Substitutions in a minibinder designed against a jacalin-type lectin domain

The starting design is a 71-residue, three-helix minibinder that lies mainly against the strands of its target, a jacalin-type lectin domain-containing protein from Alphaproteobacteria.

Target sequence: MKTFIYTFSILLYLILSTNKTFGAEFTIEGWGTEKQPTLFSYDSEKLFIVWTSKVQNVSSLGIRSVGECGGTIEIIDGQQIQNIMCESRNKYGKFNFKTNKAKGDAGEGAGNANTQSFIFVGGDGVWGDFVGVKCIGAYFGMPESHFMWKGKCNVPDSLIKNTKEKIANFKEDN

Starting binder sequence: MDESEELMEKFDELFDELFELLFEEAESDDDDDDDEEIDAKLDELMEKLEDVSYEMYGFGEMEEYFESGFE

The two are predicted to dock like this:
Amino acid sequence: MKTFIYTFSILLYLILSTNKTFGAEFTIEGWGTEKQPTLFSYDSEKLFIVWTSKVQNVSSLGIRSVGECGGTIEIIDGQQIQNIMCESRNKYGKFNFKTNKAKGDAGEGAGNANTQSFIFVGGDGVWGDFVGVKCIGAYFGMPESHFMWKGKCNVPDSLIKNTKEKIANFKEDN
Amino acid sequence: MDESEELMEKFDELFDELFELLFEEAESDDDDDDDEEIDAKLDELMEKLEDVSYEMYGFGEMEEYFESGFE
Repeated sequence: MKTFIYTFSILLYLILSTNKTFGAEFTIEGWGTEKQPTLFSYDSEKLFIVWTSKVQNVSSLGIRSVGECGGTIEIIDGQQIQNIMCESRNKYGKFNFKTNKAKGDAGEGAGNANTQSFIFVGGDGVWGDFVGVKCIGAYFGMPESHFMWKGKCNVPDSLIKNTKEKIANFKEDN
Repeated sequence: MDESEELMEKFDELFDELFELLFEEAESDDDDDDDEEIDAKLDELMEKLEDVSYEMYGFGEMEEYFESGFE
């Protein structure tokens, strides 16, 4: 009886003690221009914003991309929800990410700053393995409809290593 | 270094500092002691950065700064 209990406890302890998590940081720096947003102030505590932009970005892998973003920003009872899809394209393929929960200034535009969560939801070429990566982004509005944006993602070391190998071995079709 | 290069370097420094603070605030779970100091620092950086960006627009530097990212 007692020997069985000790054996089970030792097995459980060994299982719990072997986990080490390795991770790397993947970043994106973006800047671009936004179109004048359409704003619907349909209640005293509710705002609905349609937002679109053209962006350029560079990743921590040194890859430059161009793309577009579009979607919505809602504020309901002091809580901001973003639902903005972005697509970035470079010679190694494309990737898509979508924003979600946000905090900070409600609107976009000069002098406004906010943060949001985002997730990679699509991609091809060397970027397909990024689908499911969760990140945090930060926005800062600039004069003349410009903005700056950064994203930070914690990813497995293997994702970065494999992506670098795909880039180094990349062959243009035809 | 001329005035336009000094402005762009100042912008880069302020921009990096602002975003590091924004990410620290976004990643913070339960650090209430620093929120007021962080918010005050964010407001200070946002004001300085806005001022520098208007000055850069007066010299026509913002378009050049953004276009360098397409190369």

Helix 1 lays F11, F15, L18, F19, L22 and F23 across a largely nonpolar surface that includes target A138, F140 and M148. Helix 2 meets target F140 and P143, and helix 3 reaches target W31 and Q56. All structures and binding outcomes described here are computed, not measured. Each mutant is compared with its parent, the best design up to that point.

Our calculations indicate that D16->A, in helix 1, is roughly neutral toward complex formation. The aspartate forms a salt bridge with target K150 but also lies near the negatively charged target E29. Alanine removes both the attraction and the repulsion, which may offset each other. The parent is retained.

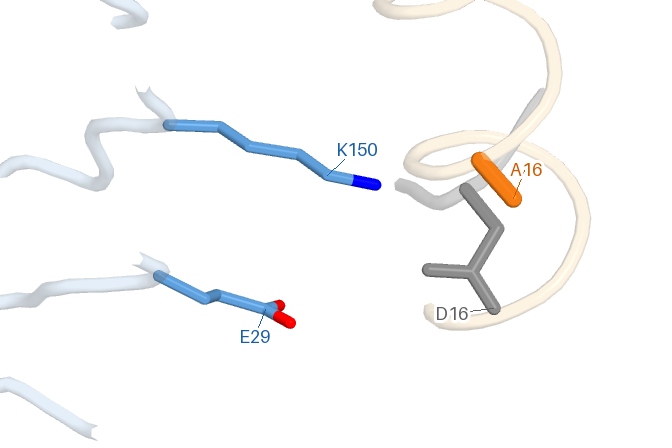
Binder D16->A beside target E29 and K150, with the old side chain in gray, the new one in orange and target residues in blue. Each close-up shows one of several predicted models, with close polar atoms joined by dashes; the description keeps to bonds found in a majority of the models.

In our computational screen, F70->S, in helix 3, is predicted to weaken binding. The phenylalanine rests against target Q56. The mutant cannot be placed reliably on the target, so what serine does in this background is unknown. F70 stays.

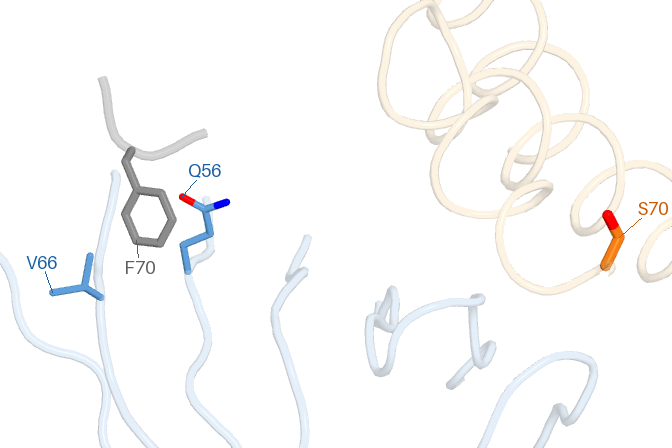
Binder F70->S near target Q56 and V66, with the mutant superimposed on the parent's pose.

Consider F11->V in helix 1 together with F70->W in helix 3. The pair is predicted to hurt binding. In the parent, F11 contacts target M142 and M148, and F70 contacts target Q56. The mutant's binding mode is uncertain, and neither the smaller valine nor the bulkier tryptophan can be singled out as the cause. Both are discarded.

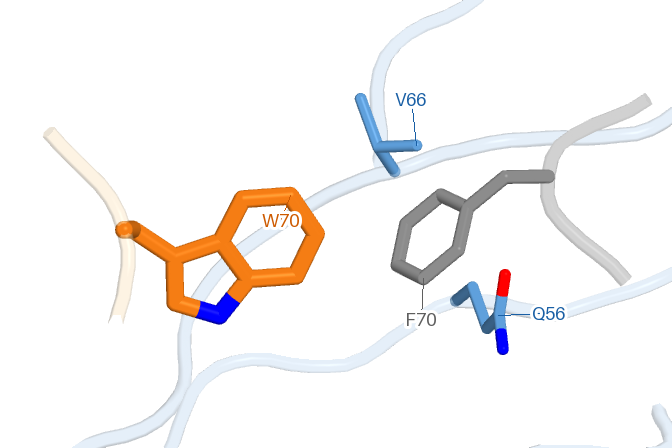
Binder F70->W near target Q56 and V66, with the mutant superimposed on the parent's pose.

Applied together, E20->K in helix 1 and Y57->M in helix 2 yield a looser predicted binder. E20 forms a salt bridge with target K152, while Y57 lies against target P143, E144 and H146, hydrogen bonding to the histidine and the proline backbone. Charge reversal or loss of the tyrosine could be responsible, but the mutant's placement is too uncertain to tell. Neither substitution is kept.

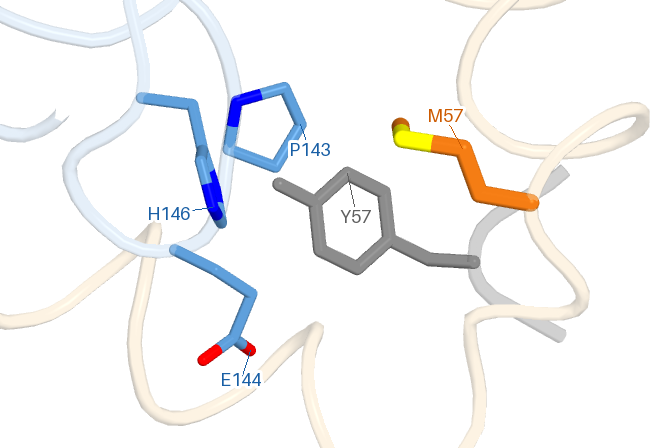
Binder Y57->M near target P143, E144 and H146, with the mutant superimposed on the parent's pose.

Our calculations indicate that F23->I, in helix 1, favors complex formation. Phenylalanine spans target I136 to A138 and K150 to K152, whereas isoleucine here touches only I136. Elsewhere, binder F15, E27 and Y54 gain contacts with target F140, I136 and A110, respectively, suggesting that the smaller side chain lets the binder settle differently against the strands. This mutant becomes the parent.

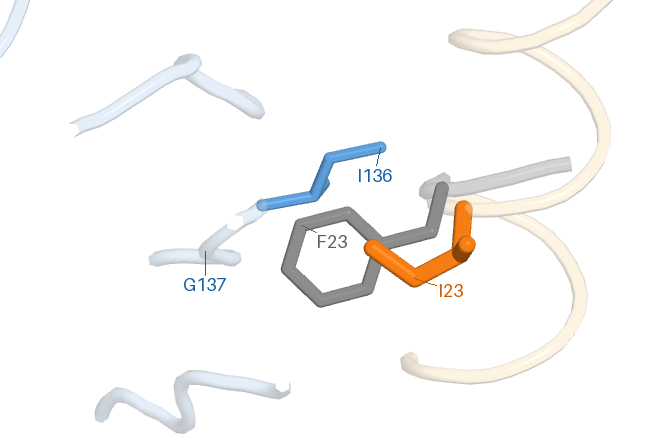
Binder F23->I near target I136 and G137, with the previous binder superimposed on the new pose.

In our screen, the C-terminal combination G69->L, F70->S and E71->Q is predicted to strengthen binding. Where glycine only grazed the target, L69 contacts target W31 and M148 and makes a backbone hydrogen bond to R64. S70 trades the ring's contacts with target K54 to Q56 and V66 for hydrogen bonds to W31 and Q56. Q71 brushes target R64, while binder Y57 loses its hydrogen bonds to target P143 and H146 and gains one to E144. Since F70->S alone was unfavorable in the starting design, its effect appears to depend on context. All three are carried forward.

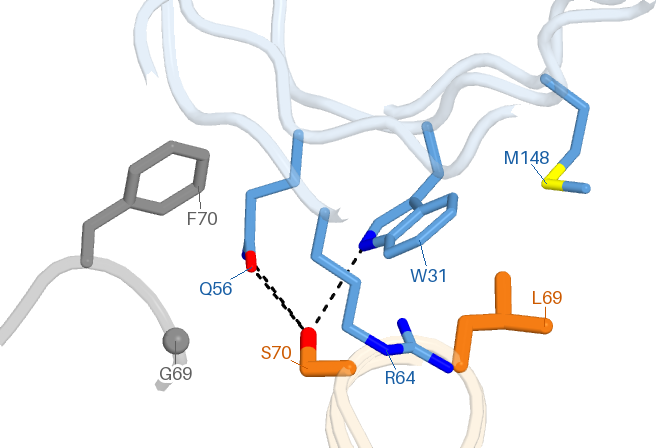
Binder G69->L and F70->S near target W31, Q56, R64 and M148, with the previous binder superimposed on the new pose.

We turn to F66->R, in helix 3. It is predicted to hurt binding severely. Phenylalanine fills a site formed by target W31, G32, M142, H146 and M148. Arginine keeps W31 and H146 and hydrogen bonds to the latter, but loses the glycine and both methionines. The new bond probably cannot compensate for putting a charge in place of a well-fitted nonpolar ring. F66 is retained.

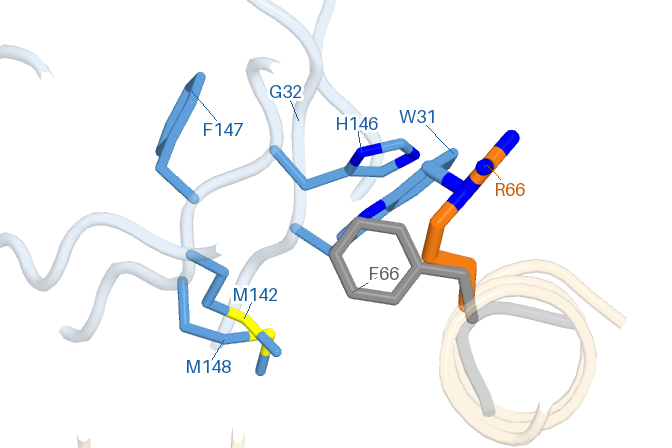
Binder F66->R among target W31, G32, M142, H146, F147 and M148.

A26->V, applied to helix 1, yields a binder predicted to be about equivalent to the parent. Valine preserves alanine's contact with target T115 and also reaches target I136, while binder I23 loses contact with target G137. The site seems to accept a little more bulk without rewarding it, and A26 stays.

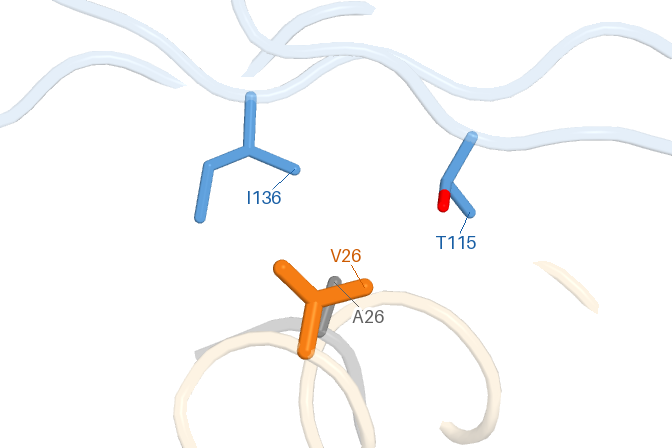
Binder A26->V beside target T115 and I136.

Our calculations indicate that E50->S with Y54->F, both in helix 2, is essentially neutral toward complex formation. Serine largely gives up the glutamate's contacts with target A110 and G111. Phenylalanine meets target A110 and P143 as tyrosine does, suggesting that the hydroxyl adds little. The parent is unchanged.

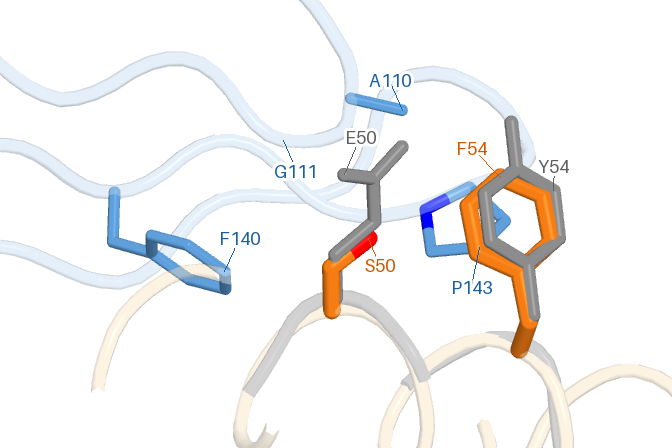
Binder E50->S and Y54->F near target A110, G111, F140 and P143.

In our screen, F66->I, in helix 3, is predicted to weaken binding. Of the target residues surrounding the ring, isoleucine reaches only W31, and new contacts from binder F19 to target Y139, F140 and M148 do not make up the difference. Hydrophobicity alone thus appears insufficient at position 66, where the ring's size and shape probably matter. The substitution is dropped.

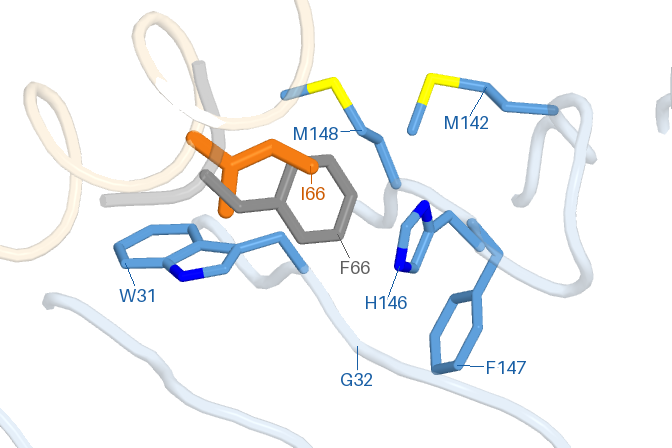
Binder F66->I among target W31, G32, M142, H146, F147 and M148.

Consider D30->W, in the loop after helix 1, combined with F66->T in helix 3. The pair is predicted to hurt binding greatly. Tryptophan replaces a salt bridge to target K103 with contacts along target K101 to K103, T115 and Q116, and binder E25 and D31 gain salt bridges. Threonine, however, keeps only target W31. The other substitutions at position 66 point to loss of the ring as the likely cause, although the tryptophan's effect is not isolated. Neither is kept.

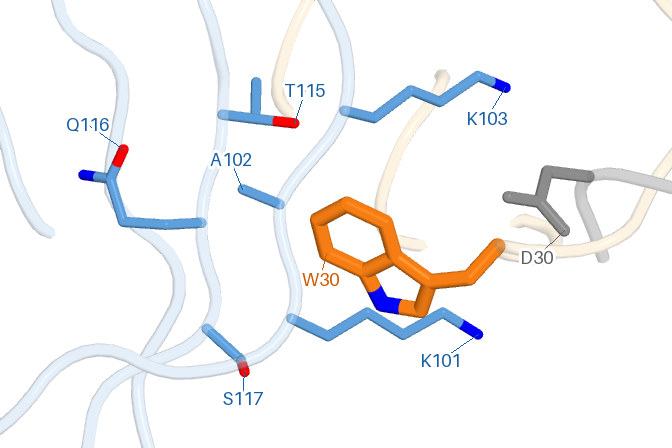
Binder D30->W near target K101 to K103 and T115 to S117, with the parent superimposed on the new pose.

F15->M, applied to helix 1, yields a tighter predicted binder. Methionine keeps the contacts with target F140 and M148 and gives up target K150. One helical turn away, binder F19 gains target Y139 and F140, although binder I23, E27 and S53 lose contacts. The flexible side chain may leave the neighboring ring more room to seat itself. M15 is carried forward.

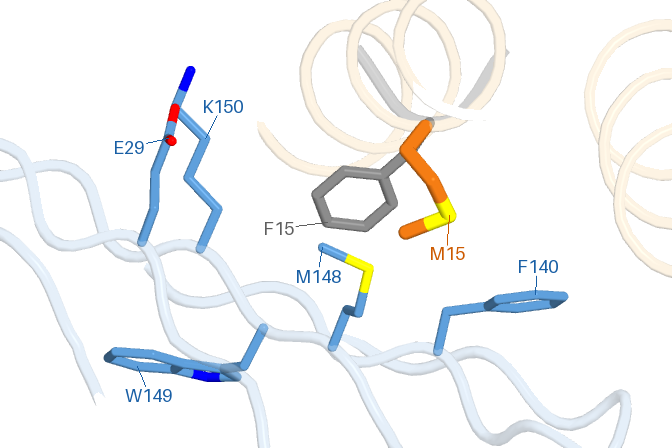
Binder F15->M near target E29, F140, M148, W149 and K150.

Our calculations indicate that F11->L in helix 1 with Y54->D in helix 2 disfavors complex formation. Leucine retains target M142 but loses M148, and aspartate scarcely reaches target P143, on which the tyrosine rests. Binder Y57 also loses its hydrogen bonds to target P143 and H146. Both substitutions reduce nonpolar contact, so either could contribute. The parent is retained.

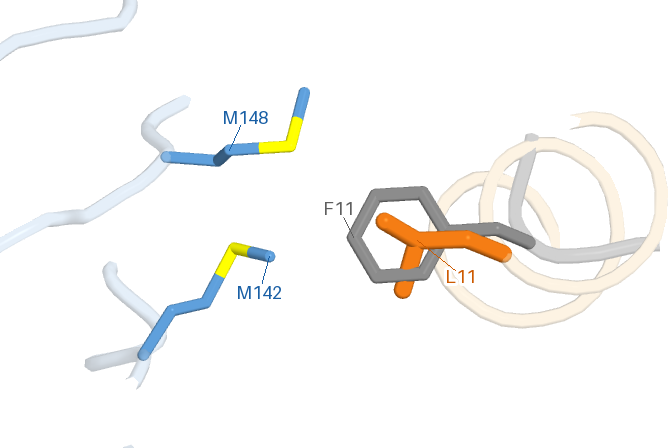
Binder F11->L beside target M142 and M148.

In our screen, A26->L in helix 1 with L49->F and Y57->A in helix 2 is predicted to weaken binding sharply. Position 26 shifts from target T115 to I136, and position 49 stays on target F140. A57 keeps target P143 but loses E144, H146 and the tyrosine's hydrogen bonds, while binder F19 loses target Y139 and M148. Removal of the ring and crowding by the larger residues are both plausible causes. None of the three is kept.

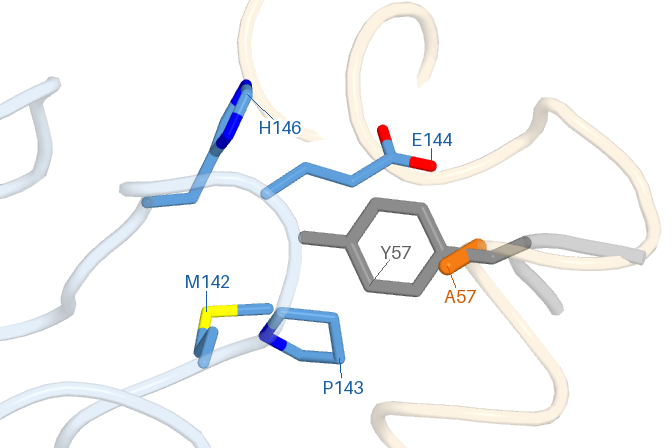
Binder Y57->A near target M142, P143, E144 and H146.

We turn to L22->M in helix 1 with M62->I in helix 3. Together they are predicted to help binding. M22 keeps target T115 and A138 and extends to A113 and N114, while I62 adds target P143 and H146 to the existing M142 contact. This broader coverage may outweigh the accompanying loss of binder Y57's hydrogen bonds, though neither substitution can be credited alone. Both are carried forward.

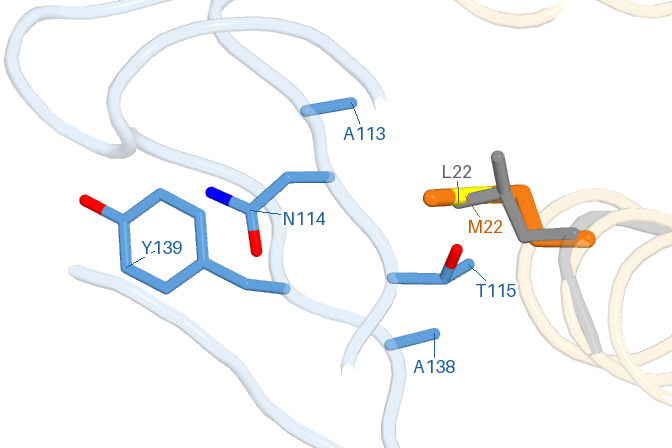
Binder L22->M near target A113, N114, T115, A138 and Y139.

This mutant is the best design overall, carrying F15->M, L22->M, F23->I, M62->I, G69->L, F70->S and E71->Q. Its interface is modelled with confidence, and it is predicted to bind far better than the starting design.

Final binder sequence: MDESEELMEKFDELMDELFELMIEEAESDDDDDDDEEIDAKLDELMEKLEDVSYEMYGFGEIEEYFESLSQ

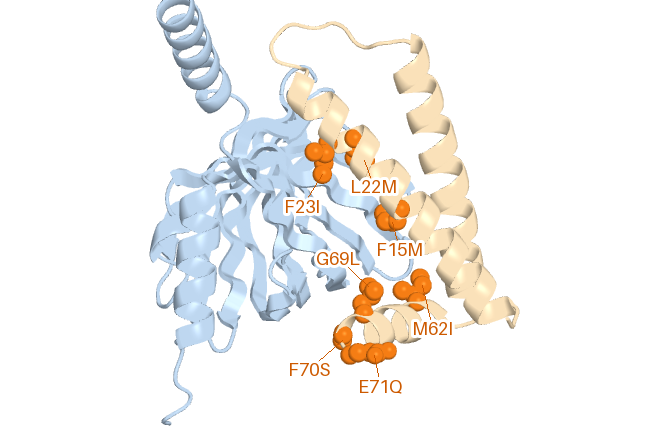
The final complex, with the target in pale blue, the binder in pale orange and side chains that differ from the start as orange spheres.

The predictions favor a binder that covers the target's nonpolar strand surface, around A138, F140, M142 and M148, with side chains matched to it in shape. On helix 1, this means aromatic F11 and F19 alongside L18, flexible methionine at 15 and compact isoleucine at 23. Methionine at 22 is favored jointly with isoleucine at 62. On helix 2, the best design keeps L49 against target F140 and rings at 54 and 57 against target P143, although the hydrogen bonds of Y57 appear dispensable. Helix 3 shows the clearest preference, for phenylalanine at 66 among target W31, M142, H146 and M148, and it also benefits from L69, S70 and Q71 as a group.

The predictions argue against charged, small or branched replacements for binder F66, and against serine at 70 without the neighboring changes. Shrinking F11, removing the ring at 54 or 57, and reversing the charge at 20 also warrant caution, though each is seen only in combination. Added contacts at the edge of the site, as at binder positions 26 and 30, bring no evident predicted gain.